User: A tryptophan in a loop marks one side of this site on Peptidase M15 from Fibrobacteraceae. How does my minibinder sit there?

Target: MLLFFCAICCAEWGPAEVHNLLIKRVQLKTGVYTGKLDAAMDSAGLVVVSEYHKVMGDSYRPTITSANDYGKHARRSKHYENKALDFRISDVPRNKRSQLVASIRQALGKRFNVFWEEKNTANEHLHIELKE

Starting binder: SELEQAKRELKAAIAMLKKAIDQLKKVVKKQDPSKSQKKRAKELIKKGKKHIKFVENNKIDSVKDLKAAKDEAEFLTVLIPHLIAQILQ

Structure prediction before any mutation:
């Protein structure tokens, strides 16, 4: 397949460039640290942004509510491995949240776990994480 | 000049987006992707083509607007390898 050529061309965008694209397209809650995020998570975050746009419009900037926020996650959390991101879902109309979560799960594919955590509470959020 | 550099960078970003779209089209034809993957590919190709048309049919003449157009092209482009990888899995 000729996709090896395309993948090489797309890899010319280094991890820092992809990270900067993500940061421009999201809001960060106070205290969120994304500086050491796994490169796969930067790309995944952009996919998530694209799915939010289908529901919220092209100018919407999803809020990342957690990444590697020292001491805020369970000991074995993917957040401490820089392989997880939490996004605010409470801004999304309630009747569209299930559809959004499903579309994100499909768009990210088998490499990622997607959870709608604390569903139907004040603390609900979208959690995505890279499998190993 | 800063303006001419921004124009060159936008031109390069558009060329890359065009190349990425062409590769996605080839993968879709060759690999028989799922319904969901086909839909996502059609949406991404449509958005990419719309942005290319916008850039090529309009005079974008400020550094700020050239950079915004470049950033949008790069955003659309980075989504394509992710989808291709899923189709090939």
């Amino acid at each position: 397949m000729l996709l090896f050529f395309c993948a090489i061309c797309c890899a010319e965008w280094g991890p820092a460039e992809v990270h900067n694209l993500l940061i421009k397209r999201v809001q960060l809650k106070t205290g969120v640290y994304t500086g050491k995020l796994d490169a796969a998570m930067d790309s995944a975050g952009l996919v998530v942004v694209s799915e939010y746009h289908k529901v919220m419009g092209d100018s919407y900037r999803p809020t990342i509510t957690s990444a590697n926020d020292y001491g805020k996650h369970a000991r074995r959390s993917k957040h401490y491995e820089n392989k997880a991101l939490d996004f605010r879902i409470s801004d999304v109309p309630r009747n569209k949240r299930s559809q959004l979560v499903a579309s994100i799960r499909q768009a990210l594919g088998k490499r990622f776990n997607v959870f709608w955590e604390e569903k139907n509470t004040a603390n609900e959020h979208l959690h995505i994480e890279l499998k190993e | 000049s800063e303006l001419e550099q921004a124009k060159r960078e936008l031109k390069a970003a558009i060329a890359m987006l065009k190349k990425a779209i062409d590769q996605l089209k080839k993968v879709v034809k060759k690999q028989d992707p799922s319904k969901s993957q086909k839909k996502r590919a059609k949406e991404l190709i449509k958005k990419g083509k719309k942005h290319i048309k916008f850039v090529e049919n309009n005079k974008i003449d400020s550094v700020k607007d050239l950079k915004a157009a470049k950033d949008e092209a790069e955003f659309l482009t980075v989504l394509i390898p992710h989808l291709i990888a899923q189709i090939l899995q």

Model: All structures and outcomes here are computed, not measured. The binder's third helix lays Glu74 against that tryptophan, Trp13, and Phe75, Val78, Leu79 and His82 across a patch including target Leu46, Val47 and Leu108. Its second helix adds polar contacts. Each trial modifies the parent, the best design so far.

User: What do R40W and E43W do in the second helix?

Model: They are predicted to diminish binding, so the parent stays. Binder Arg40 gives up a hydrogen bond to the target's Gln106 backbone, and Glu43 a salt bridge to target Lys54. Trp40 only grazes the surface and Trp43 rests on Lys54, apparently poor compensation.

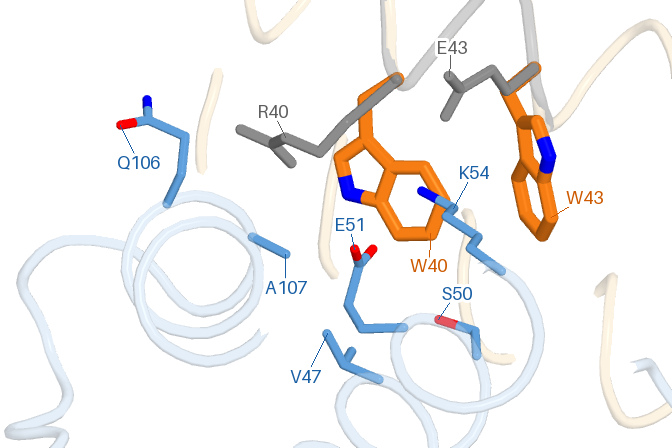
R40W and E43W near target Lys54 and Gln106, with old side chains gray, new ones orange and target residues blue. Here and below, any dashes link polar atoms that lie close in one sampled model; the discussion ignores those that don't recur across predictions.

User: And Q86N, in the third helix?

Model: It outperforms in silico and becomes the parent. The shorter amide keeps the hydrogen bonds to the target backbone at Ala107 and Leu108. Meanwhile, binder Arg40 gains a salt bridge to target Glu51 and a hydrogen bond to the Ser103 backbone, so the benefit may be indirect.

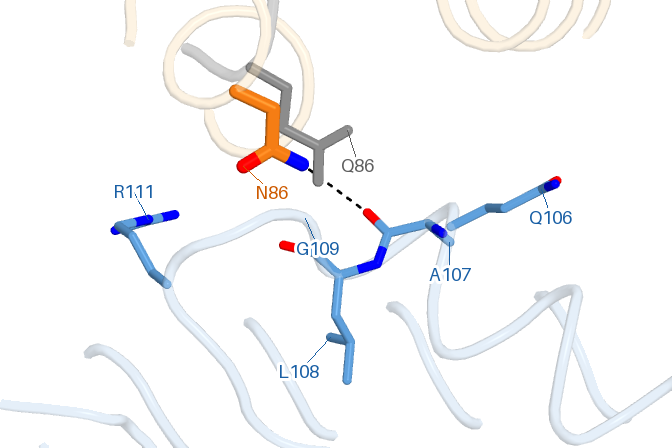
Q86N beside target Ala107 and Leu108.

User: What about K19I, R40M and E43D?

Model: This set underperforms in silico and is dropped. Ile19, in the binder's first helix, reaches target Phe4, but Met40 loses the bonds to target Glu51 and Ser103, and the shorter Asp43 loses target Lys54. The polar losses may outweigh the new packing.

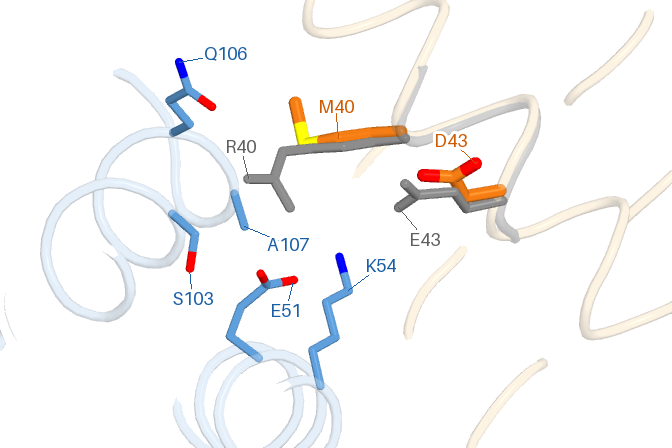
R40M and E43D near target Glu51, Lys54 and Ser103.

User: And R40K alone?

Model: It is predicted to diminish binding, so arginine stays. Lysine keeps the salt bridge to target Glu51 but misses the Ser103 backbone, suggesting that arginine's reach and hydrogen bonding matter in this parent.

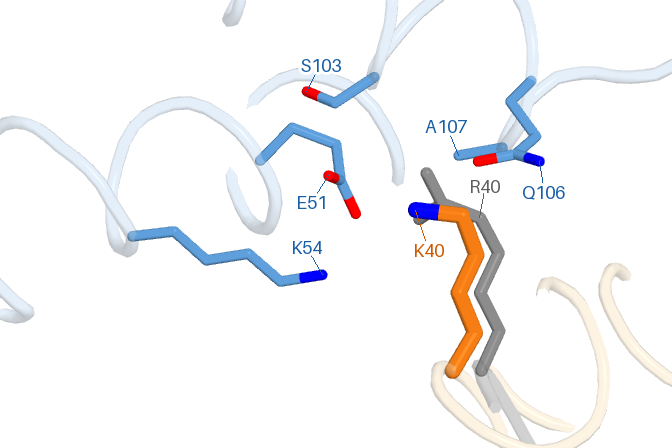
R40K near target Glu51 and Ser103.

User: How do S36A and E74M fare?

Model: Together they are predicted to boost binding, and both carry forward. Binder Ala36, in the second helix, grazes target Gln106 as serine did. Met74 loses a hydrogen bond to target Trp13 but still lies against it and Leu21, adding Glu17. Binder Ala13 and Lys70 also meet that tryptophan. Neither replacement can be credited alone.

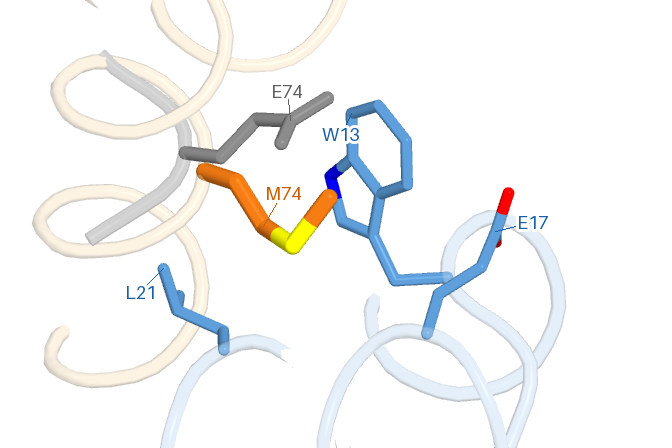
E74M among target Trp13, Glu17 and Leu21.

User: What about A15V and M16R in the first helix?

Model: Predicted binding is about the same, and the parent stays. Binder position 15 has no steady contact either way, while Arg16 keeps methionine's contact with target Trp13 but loses Glu12.

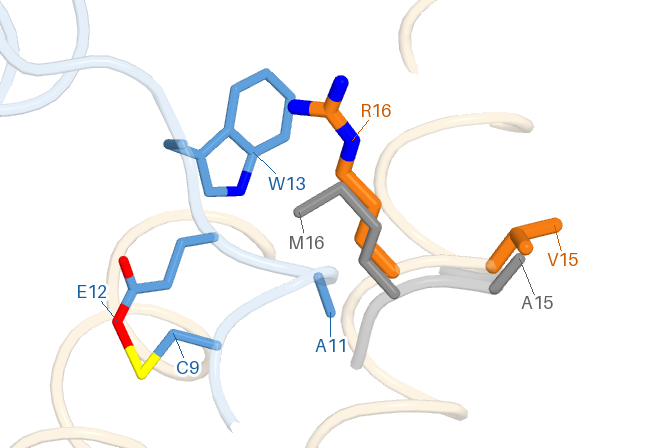
A15V and M16R with target Glu12 and Trp13.

User: What does H82F do?

Model: It ties with the parent in silico and is not kept. Phenylalanine adds packing against target Ser43 and Ala44 but cannot make histidine's hydrogen bond to the Leu108 backbone, possibly an even trade.

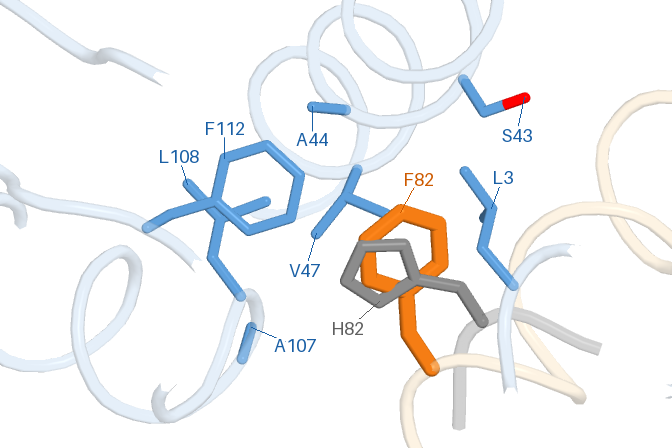
H82F near target Ser43, Ala44 and Leu108.

User: And M16R, Q23V and I84M?

Model: They leave predicted binding level, so the parent remains. Binder Val23 and Met84 make new hydrophobic contacts with target Ile8, while Arg16 again loses target Glu12.

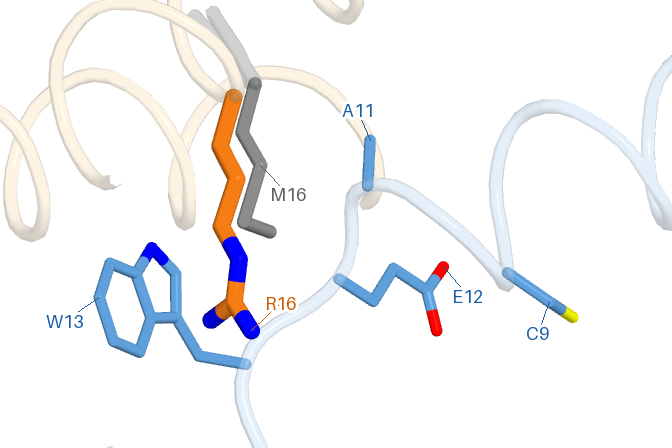
M16R beside target Glu12 and Trp13.

User: What happens with A15V, M74G and P81K?

Model: The trio outperforms in silico and becomes the parent. Binder Gly74 only brushes target Trp13 and Leu21, where methionine packed, and positions 15 and 81 have no steady contact before or after. Binder Arg40 also loses its hydrogen bonds to target Ser103 and Gln106. The contacts do not explain this gain.

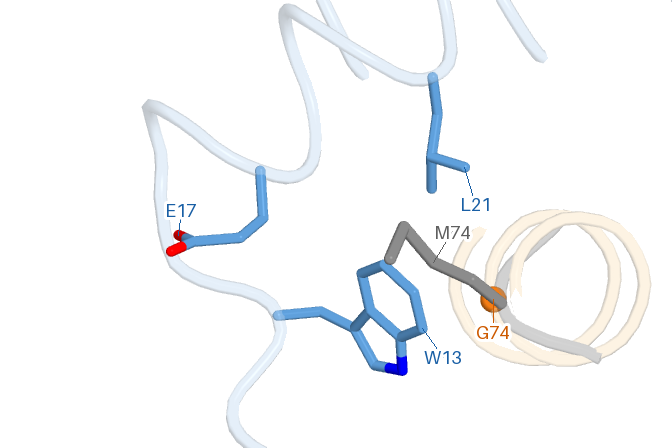
M74G near target Trp13, Glu17 and Leu21.

User: How about L79I?

Model: Predicted binding holds steady, and leucine stays. The branched isomer keeps target Val47 and exchanges Ser50 for Leu46, probably offering similar hydrophobic coverage.

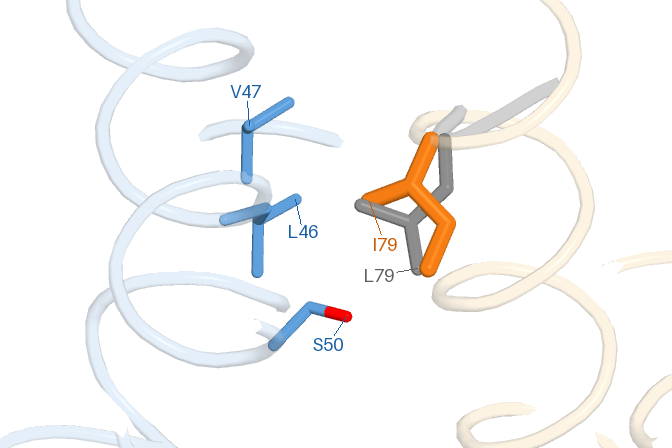
L79I against target Leu46, Val47 and Ser50.

User: And M16R, R40K and H82V?

Model: They match the parent in silico and are set aside. Binder position 16 shifts from target Ala11 to Glu12, and Lys40 retains the bridge to target Glu51. The smaller Val82 keeps target Val47 but loses Leu108 and Phe112. The contacts leave unclear why this costs nothing overall.

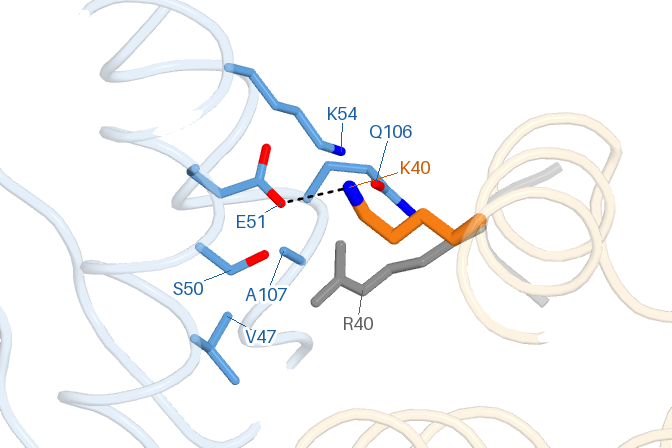
R40K near target Glu51 and Lys54.

User: What does E72M do in the third helix?

Model: It is neutral in silico, so glutamate stays. A salt bridge to target Arg25 becomes a glancing touch, suggesting that this charge pair contributes little.

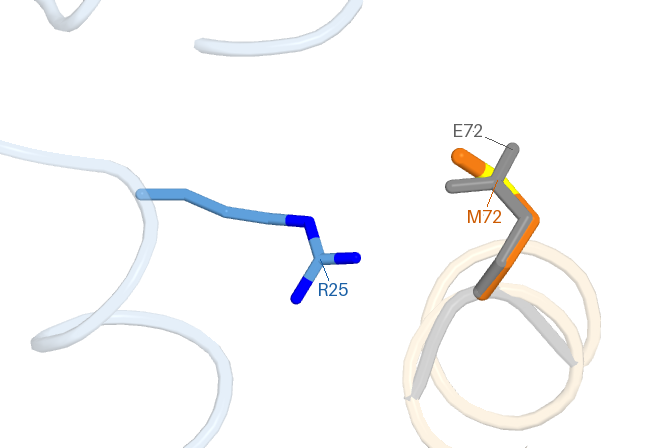
E72M beside target Arg25.

User: And R40M alone?

Model: Predicted binding is essentially unchanged, and the parent stands. Methionine rests on target Gln106 and Ala107, losing both the attraction to Glu51 and the like charge near Lys54, which may cancel. This parent also has no bond to target Ser103 to lose.

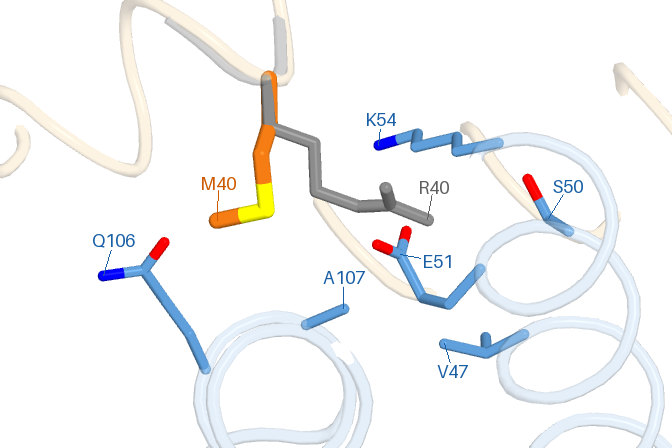
R40M near target Glu51, Lys54 and Ala107.

User: What about A36T, E43W and H82L?

Model: The trial is a draw in silico, and none carries forward. Binder Thr36 keeps target Gln106, and Trp43 trades the salt bridge with target Lys54 for packing. Leu82 loses the backbone hydrogen bond and target Phe112 but covers Ser43, Val47 and Leu108, perhaps compensating.

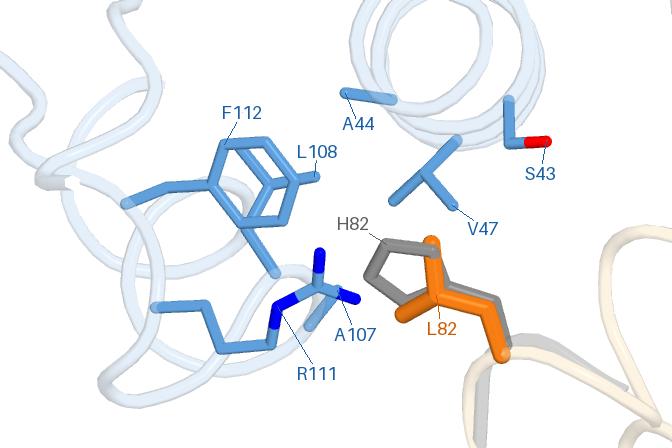
H82L among target Ser43, Val47 and Leu108.

User: How do R40L, K70W and A85W fare?

Model: They perform like the parent in silico and are not adopted. Binder Leu40 loses the bridge to target Glu51. In the third helix, Trp70 keeps target Trp13 and adds Glu17, while Trp85 spreads over target Ala7, Ile8, Arg111 and Phe112, where alanine only skimmed Arg111. The added bulk brings no net gain.

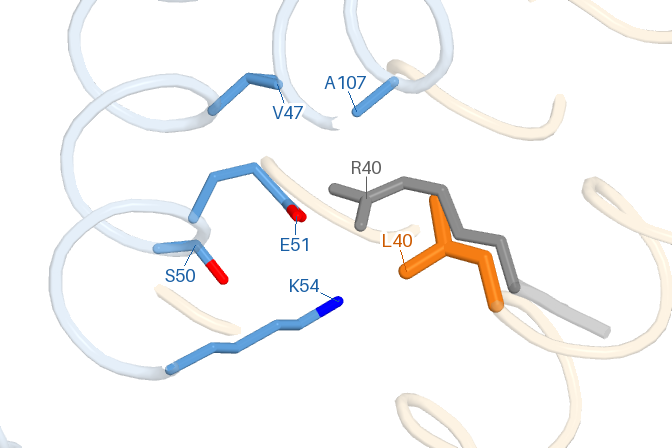
R40L near target Glu51, Lys54 and Ala107.

User: And D71F?

Model: Predicted binding stays level, so aspartate remains. In the binder's third helix, phenylalanine loses the salt bridge to target Lys24 but lies against it and Leu21. The backbone hydrogen bond to target Arg25 persists, which may help explain the tolerance.

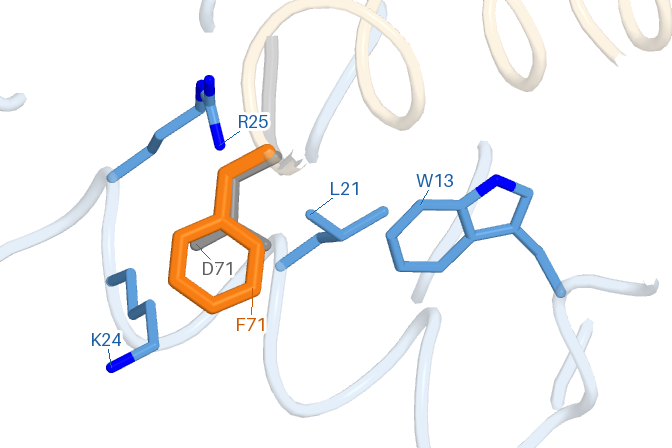
D71F near target Leu21, Lys24 and Arg25.

User: Which design is best overall?

Model: The one carrying A15V, S36A, E74G, P81K and Q86N. It outperforms the start in silico by a large margin, with a confidently predicted interface.

Final binder: SELEQAKRELKAAIVMLKKAIDQLKKVVKKQDPSKAQKKRAKELIKKGKKHIKFVENNKIDSVKDLKAAKDEAGFLTVLIKHLIANILQ

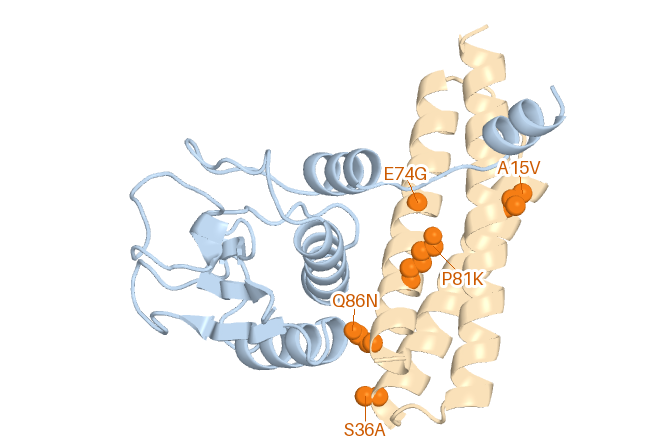
The final complex, with the target pale blue, the binder pale orange and side chains that differ from the start as orange spheres.

User: What does this target want from a binder?

Model: The predictions favor a helix with a hydrophobic face: binder Phe75, Val78 and leucine or isoleucine at 79 cover the area around target Leu46 and Val47, though the first two are never varied. Binder position 82 accepts histidine or phenylalanine against target Leu108 and Phe112. A short amide at 86, bonding to the target backbone, is the only replacement predicted to help alone. Binder position 74 needs no large side chain beside target Trp13, at least alongside the accompanying replacements.

Around this core, the salt bridges from binder positions 40, 71 and 72 each appear dispensable in the final design. The predictions argue against stripping polar contacts from positions 40 and 43 together, against replacing Arg40 where it bonds to the target backbone, and against adding bulk merely to touch more surface.